# A nanobody against a Chloroflexota nucleotidyltransferase domain

A tryptophan sits on a helix of the target, a nucleotidyltransferase domain-containing protein from Chloroflexota, and shares the binding site with two phenylalanines. Every structure and binding effect described here is computed, not measured.

Target sequence: MSKATTAALQEVKQALIDLYGVRFNQLVLYGSYARGAATAASDVDLMVVLNDDVNPATEIERLNSTVSDICLRHDLLISTFPVSLVWFEQQRSPLFLNIRREGVPL

Starting nanobody: EVQLVESGGGLVQPGGSLRLSCAASGRTFSIFGVGWFRQAPGQEREFVALIFSYSRLIDYSDSAKGRFTISRDNAKNTVYLQMNSLKPEDTGVYFCAAQTPSTPSYEYWGQGTQVTVSS

The two are predicted to dock like this:
């Protein structure tokens, strides 16, 4: 992952810490970027783990508002998926098992 | 509450295709994800595929990868399972089930639709 992409993701993390405060648990990189298989057309896939309950519509709107400027300035496609810590720890689908095993905490 | 109704099952020859539909009604804004499961007689219900309402994330079982495609039409509150290259071992009752944001448990289930793959 490039130095520029790494810097952009640290900027995203800081923005989410500022936005969520004590609700923020962690930001996890997954998908092709985490596997080292990303292309120029790939989204940067981020799981936003929050300590409390998630209202998906509300959280998606806040996330999109917060990260859109960063995406534009860094010419990146960033895809966010908000989940509660309970959801993150307890979801047993193959995708979530892989994320917990191979995801990269940022 | 949420009600789920499956349709599209039937009898098909090996190698054939079917498209299953899962129509949701009621408090559909509370749906976080819709999964497909299947159950053969005498077997435990097994996971097939999962699509999320607020993300482009899609998850497949190993047996479904490459042959099945899950998709959604938000305007119709409907999730689809396109099943290609069907095999006799795909025979079973297919259920859709919905998760809410509260837990990853599937709180709502449809009645099931029978898929039979036989020559």
């Amino acid at each position: 992952m490039s130095k520029a992409t790494t810097a952009a993701l640290q900027e995203v993390k800081q923005a989410l810490i500022d936005l969520y405060g004590v609700r923020f648990n962690q930001l996890v990189l997954y998908g092709s970027y985490a596997r080292g298989a990303a292309t120029a057309a790939s989204d940067v896939d981020l799981m936003v783990v929050l300590n409390d309950d998630v209202n998906p519509a509300t959280e998606i709107e806040r996330l999109n508002s917060t990260v859109s400027d960063i995406c534009l300035r860094h010419d990146l496609l960033i895809s966010t998926f908000p989940v509660s810590l309970v959801w993150f720890e307890q979801q047993r689908s193959p995708l979530f098992l892989n994320i917990r095993r191979e995801g990269v905490p940022l | 509450e949420v009600q789920l109704v499956e349709s599209g099952g039937g009898l098909v020859q090996p190698g054939g295709s079917l498209r299953l539909s899962c129509a949701a009604s009621g408090r559909t804004f509370s749906i976080f994800g819709v999964g497909w499961f299947r159950q053969a007689p005498g077997q435990e219900r097994e996971f097939v595929a999962l699509i999320f309402s607020y993300s482009r994330l899609i998850d497949y079982s190993d047996s479904a990868k490459g042959r099945f495609t899950i998709s959604r039409d938000n305007a119709k509150n409907t999730v689809y399972l396109q099943m290609n290259s069907l095999k006799p071992e795909d025979t079973g009752v297919y259920f859709c089930a919905a998760q809410t944001p509260s837990t990853p448990s599937y709180e709502y289930w449809g009645q099931g639709t029978q898929v039979t793959v036989s020559s």

Numbering runs sequentially along each chain, without an antibody scheme. Each round mutates the parent sequence, the best binder design so far.

## CDR2 and the aromatic patch

Problem 1. Binder F52 packs against target F81, W87 and F96, and binder L57 against target Y30, F81 and L95. With F52→D and L57→Y, would predicted binding get stronger?

Solution. No, it would weaken sharply, leaving no reliable pose. A charged aspartate probably suits this aromatic patch poorly, though the tyrosine may contribute.

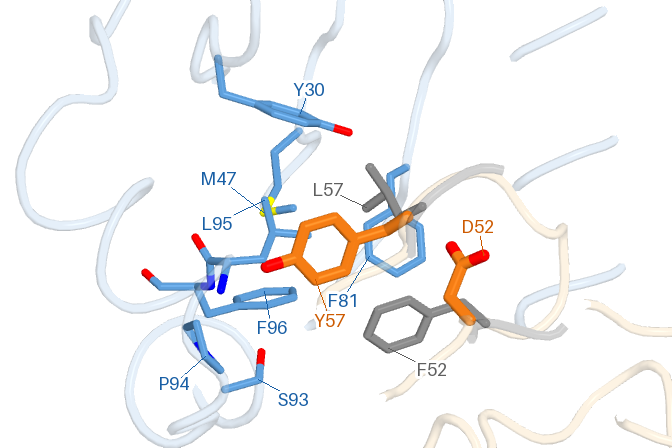
F52→D and L57→Y, laid onto the parent's pose near target F81, L95 and F96, with old side chains gray, new ones orange and target residues blue. Here and below, any dashes link polar atoms that lie close in one sampled model; the discussion ignores those that don't recur across predictions.

Problem 2. Binder L50 grazes target Q91 and S93, while binder Q99 rests on target W87. If the parent sequence acquires L50→H and Q99→T, which way does modelled binding move?

Solution. Downward. H50 finds no steady partner, T99 only brushes W87, and binder D59 stops packing on S93. Threonine may be too short here.

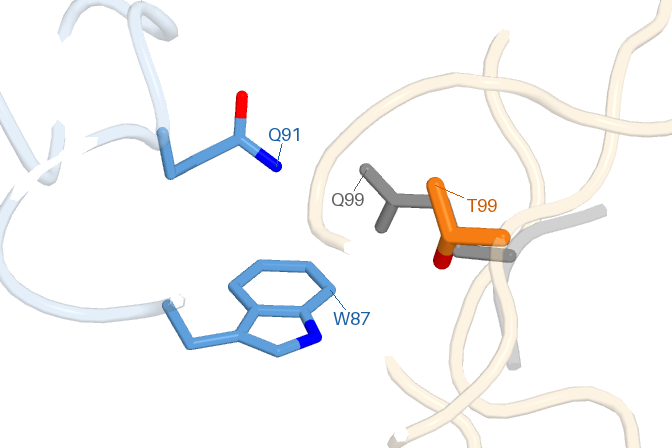
Q99→T beside target W87 and Q91.

Problem 3. Binder F52 lies against the target's aromatic patch, and binder R56 forms a salt bridge with target D43. What happens to predicted binding with F52→S and R56→K?

Solution. It falls steeply, and the pose becomes uncertain. Lysine keeps the positive charge, so losing the ring is the likelier cause.

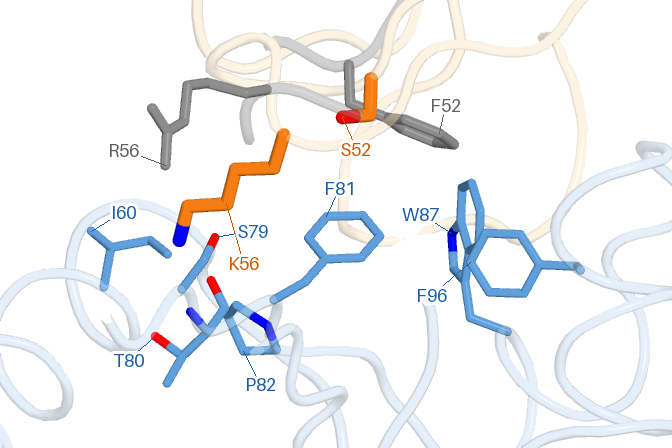
F52→S and R56→K, laid onto the parent's pose near target F81, W87 and F96.

## The flanks of CDR2 and CDR3

Problem 4. Binder S55 packs on target F81, and binder S102 skims target W87. Would skipping S55→D with S102→W mean missing a better binder?

Solution. No, predicted binding declines, with no dependable pose. Charge beside F81 or tryptophan's bulk could be responsible.

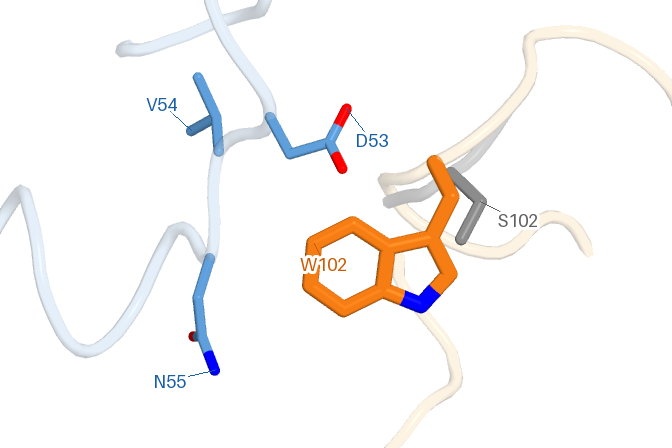
S102→W near target D53, V54 and N55.

Problem 5. Binder L50 lightly touches target Q91 and S93, and binder P104 sits against target W87, Q90 and Q91. How would L50→M and P104→R change the modelled interaction?

Solution. They would weaken it greatly, and no trustworthy pose emerges. Arginine may crowd the target helix, but methionine's effect cannot be separated out.

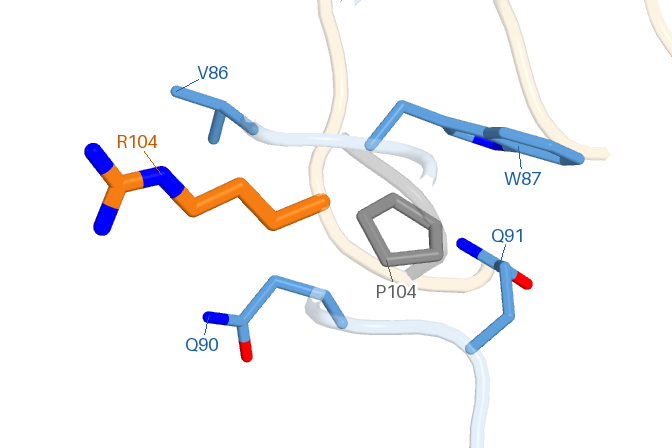
P104→R beside target W87, Q90 and Q91.

Problem 6. Binder L50 lies near target Q91 and S93, and binder F52 meets target F81, W87 and F96. Would L50→Y with F52→L strengthen predicted binding?

Solution. No, it would drop far, without a settled pose. Leucine is hydrophobic but may not replace a flat ring, and tyrosine may overfill position 50.

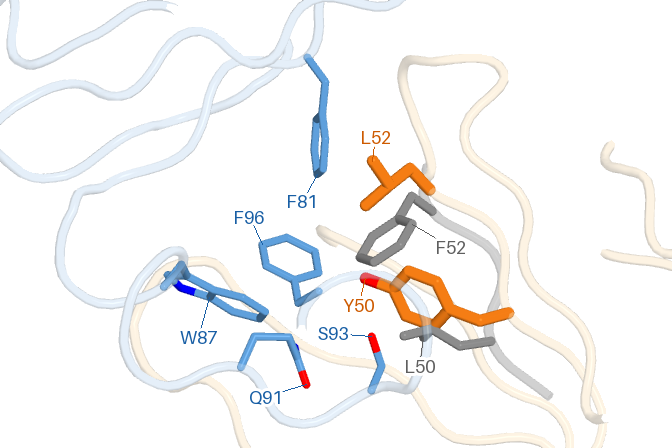
L50→Y and F52→L among target F81, W87, Q91, S93 and F96.

Problem 7. Binder I58 has no steady target contact, while binder P104 packs on target W87, Q90 and Q91. Where does computed binding go with I58→T and P104→G?

Solution. Upward, and this becomes the parent sequence. T58 brushes target L95, and G104 only grazes proline's former partners. Binder Q99 gains a hydrogen bond to W87, and framework F47 now packs on target S93. Glycine may let CDR3 settle better, though neither mutation is tested alone.

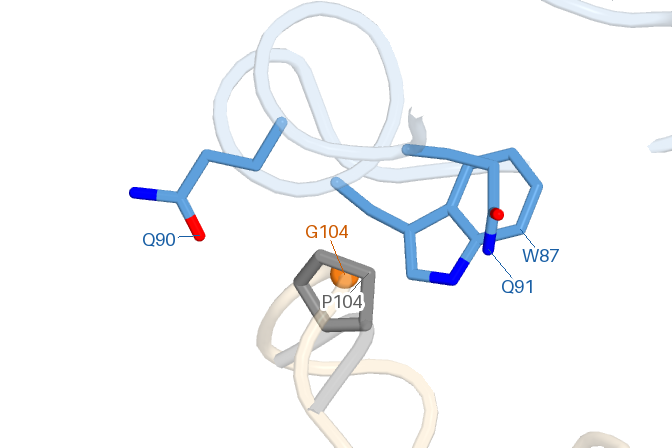
P104→G beside target W87, Q90 and Q91.

Problem 8. Binder Y54 covers target P56, A57 and I60, and binder S55 touches target F81. What happens to predicted binding with Y54→V and S55→T?

Solution. It goes down. Both positions keep their partners, but binder D59 loses its packing on target S93. The branched side chains may shift CDR2 a little.

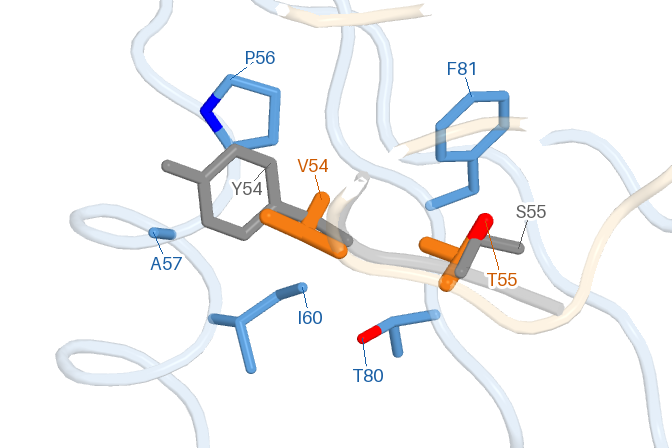
Y54→V and S55→T against target P56, A57, I60 and F81.

Problem 9. Binder R56 pairs with target D43, and binder S102 skims target S84, V86 and W87. Would passing over R56→D with S102→R mean missing a better binder?

Solution. Yes, predicted binding improves, and both join the parent sequence. The salt bridge disappears, D56 has no steady partner, and R102 skims the same residues as serine. These contacts do not explain the gain, but they suggest the bridge is dispensable.

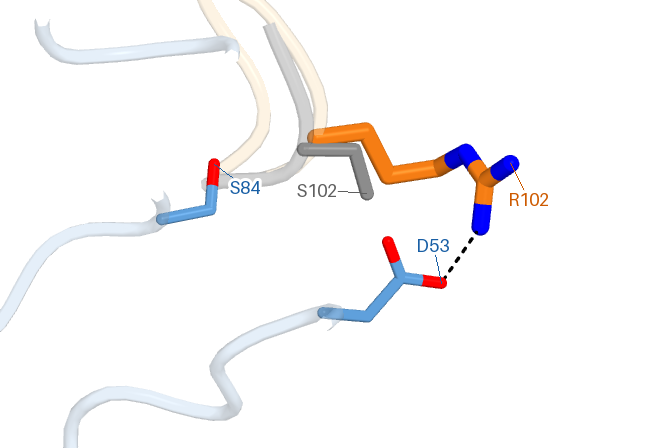
S102→R near target D53 and S84.

## CDR3 and the hydrophobic surface

Problem 10. Binder L57 packs on target F81 and L95, and binder P101 on target P56. How would L57→N and P101→A change the predicted interaction?

Solution. They would weaken it severely, leaving the pose in doubt. Polar asparagine probably fits leucine's greasy surroundings badly, and alanine may loosen CDR3.

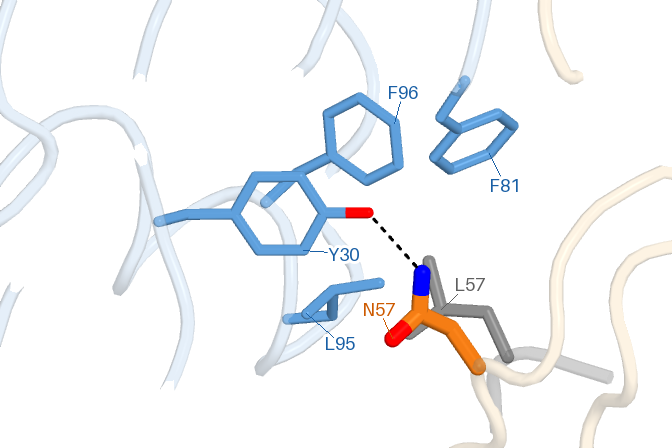
L57→N near target Y30, F81, L95 and F96.

Problem 11. Binder P101 rests on target P56, and the backbone of binder T103 hydrogen-bonds to target W87. Would P101→S with T103→P make modelled binding stronger?

Solution. No, much weaker, with no credible pose. Moving the proline probably reshapes the loop and may disrupt that backbone bond.

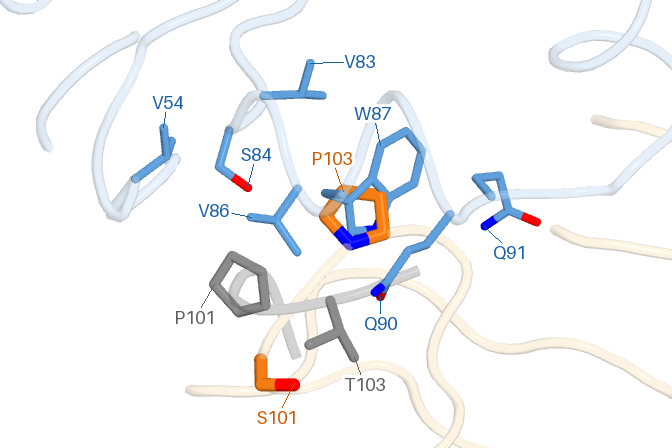
P101→S and T103→P, laid onto the parent's pose near target V83, S84 and W87.

Problem 12. Binder R102 grazes target S84, V86 and W87, and binder G104 now makes a backbone hydrogen bond to target Q90. Which way do R102→V and G104→T move predicted binding?

Solution. Far downward, and the pose is unresolved. Two side chains that branch near the backbone may restrict the loop's shape.

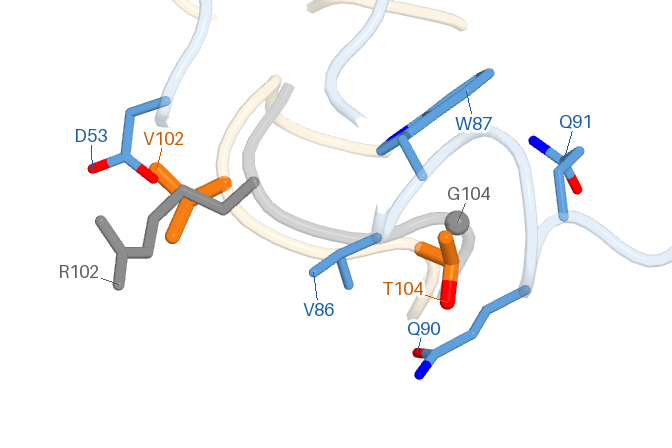
R102→V and G104→T near target V86, W87 and Q90.

## The rings of CDR1 and CDR2

Problem 13. Binder F32 packs on target P56, F81, V83 and W87, and binder F52 on target F81, W87 and F96. What happens to computed binding with F32→Y and F52→Y?

Solution. It drops sharply, with no convincing pose. Each ring gains only a hydroxyl, so at least one site probably lacks room or a polar partner for it.

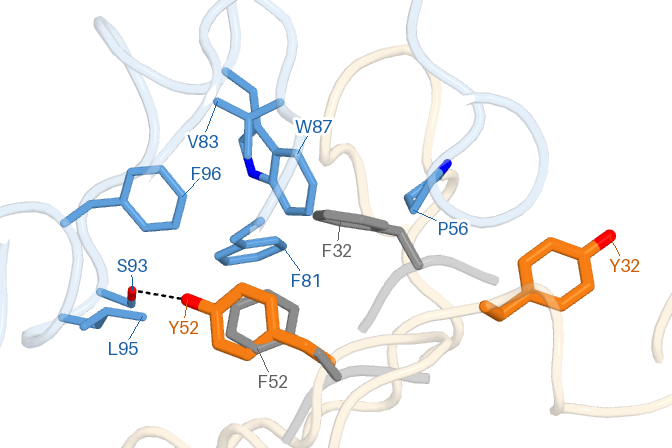
F32→Y and F52→Y among target P56, F81, V83, W87 and F96.

Problem 14. Binder L50 skims target Q91 and S93, and binder Y54 lies on target P56, A57 and I60. Would omitting L50→S with Y54→M mean missing a better binder?

Solution. No, predicted binding declines steeply, and the pose is unreliable. Tyrosine's broad face may matter, or L50 may support the binder's own loops.

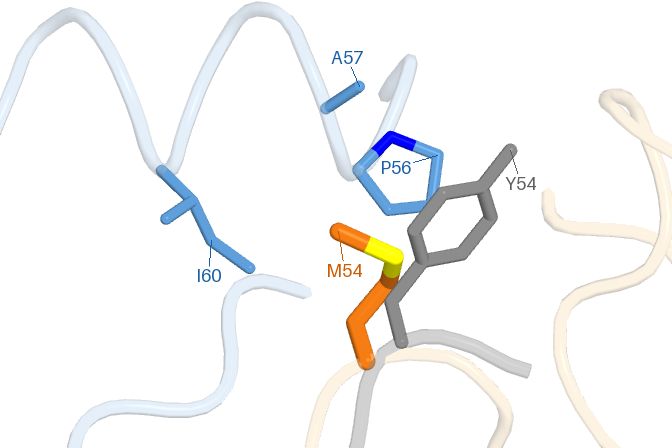
Y54→M beside target P56, A57 and I60.

Problem 15. Binder F32 sits among target P56, F81, V83 and W87, and binder S55 against target F81. How would F32→S and S55→G change the modelled interaction?

Solution. They would weaken it drastically, and no firm pose remains. Losing the ring probably leaves a hydrophobic gap, while glycine may loosen CDR2.

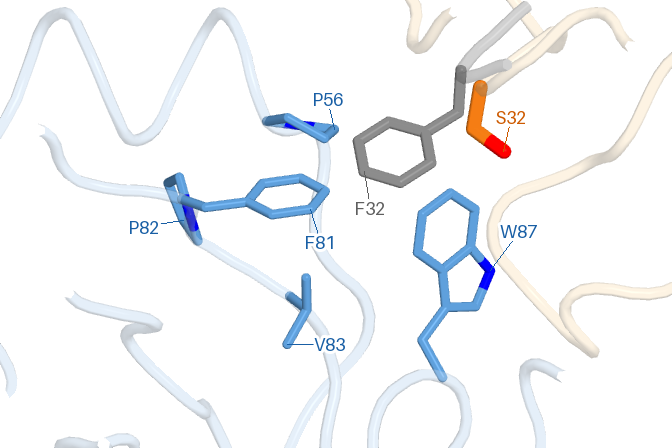
F32→S near target P56, F81, V83 and W87.

## Along the tryptophan's helix

Problem 16. Neither S53 nor S105 of the binder steadily contacts the target. Would S53→T with S105→L strengthen predicted binding?

Solution. Yes, and the parent sequence takes both. T53 still has no steady partner, but L105 packs on target Q90. Leucine plausibly extends the interface, although threonine could help indirectly.

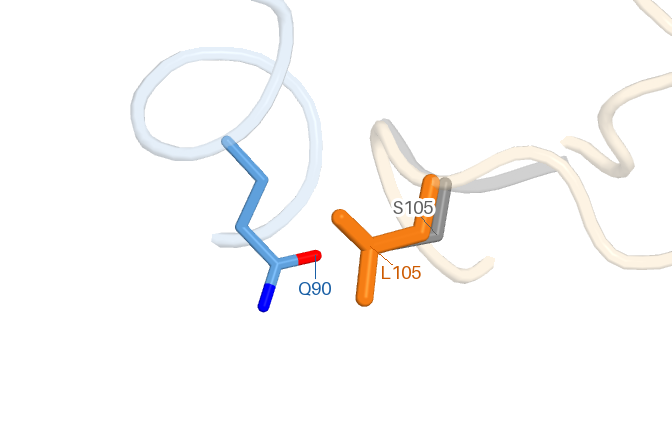
S105→L beside target Q90.

Problem 17. Binder P101 packs on target P56, and binder T103 bonds through its backbone to target W87. Where does computed binding go with P101→M and T103→Q?

Solution. Far downward. M101 packs on target V54, V83, S84 and W87, and its backbone hydrogen-bonds to S84. Yet Q103 merely brushes V86, W87 and Q90, and binder L105 loses its packing on Q90. The new contacts apparently come at the cost of the loop's fit.

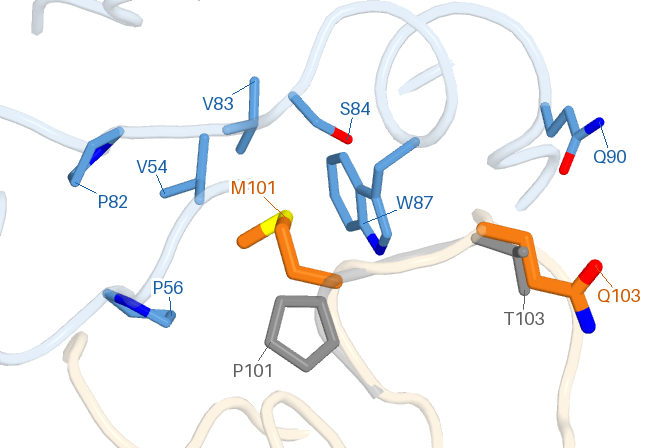
P101→M and T103→Q near target V54, V83, S84, W87 and Q90.

Problem 18. Binder Q99 packs on target W87 and hydrogen-bonds to it and to Q91, while binder P101 meets target P56. What happens to predicted binding with Q99→Y and P101→V?

Solution. It falls heavily, with no secure pose. Tyrosine probably cannot reproduce glutamine's bonds, and valine lacks proline's rigidity.

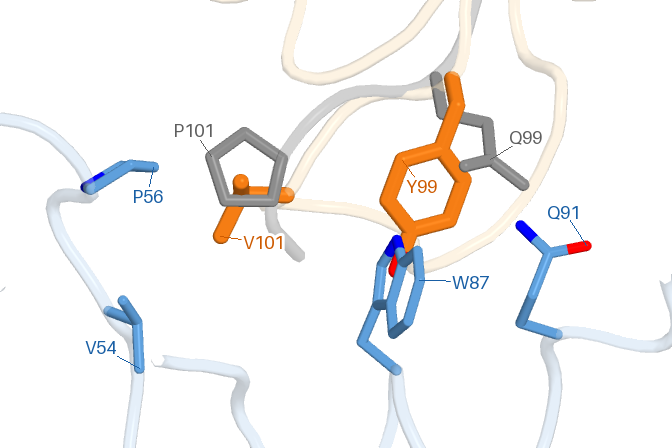
Q99→Y and P101→V, laid onto the parent's pose near target P56, W87 and Q91.

## The whole interface

The best design comes from round 16 and carries S53→T, R56→D, I58→T, S102→R, P104→G and S105→L. It has a confidently modelled interface and is predicted to bind far better than the start.

Final nanobody: EVQLVESGGGLVQPGGSLRLSCAASGRTFSIFGVGWFRQAPGQEREFVALIFTYSDLTDYSDSAKGRFTISRDNAKNTVYLQMNSLKPEDTGVYFCAAQTPRTGLYEYWGQGTQVTVSS

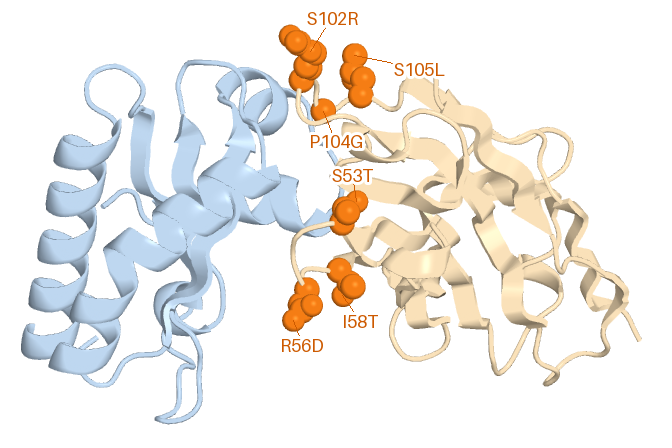
The final complex, with the target pale blue, the binder pale orange and side chains that differ from the start as orange spheres.

What does this target want? Because mutations come in pairs, each preference is an inference. The predictions favor phenylalanines at binder positions 32 and 52 against target F81 and W87, leucine at 57 against F81, L95 and F96, and tyrosine at 54 over P56, A57 and I60. They also favor keeping binder L50 and a small S55. Binder F47 and D59, never mutated, meet target S93 and P94, with D59 hydrogen-bonding to S93 and the backbone of L95.

In CDR3, the predictions favor Q99 bonding to target W87 and Q91, a rigid P101 on target P56, backbone bonds from T103 and G104 to the helix, and L105 against target Q90. They disfavor charged or polar replacements for the hydrophobic core, moving or removing the proline at 101, and trading the loop's fit along W87 and Q90 for extra contacts elsewhere.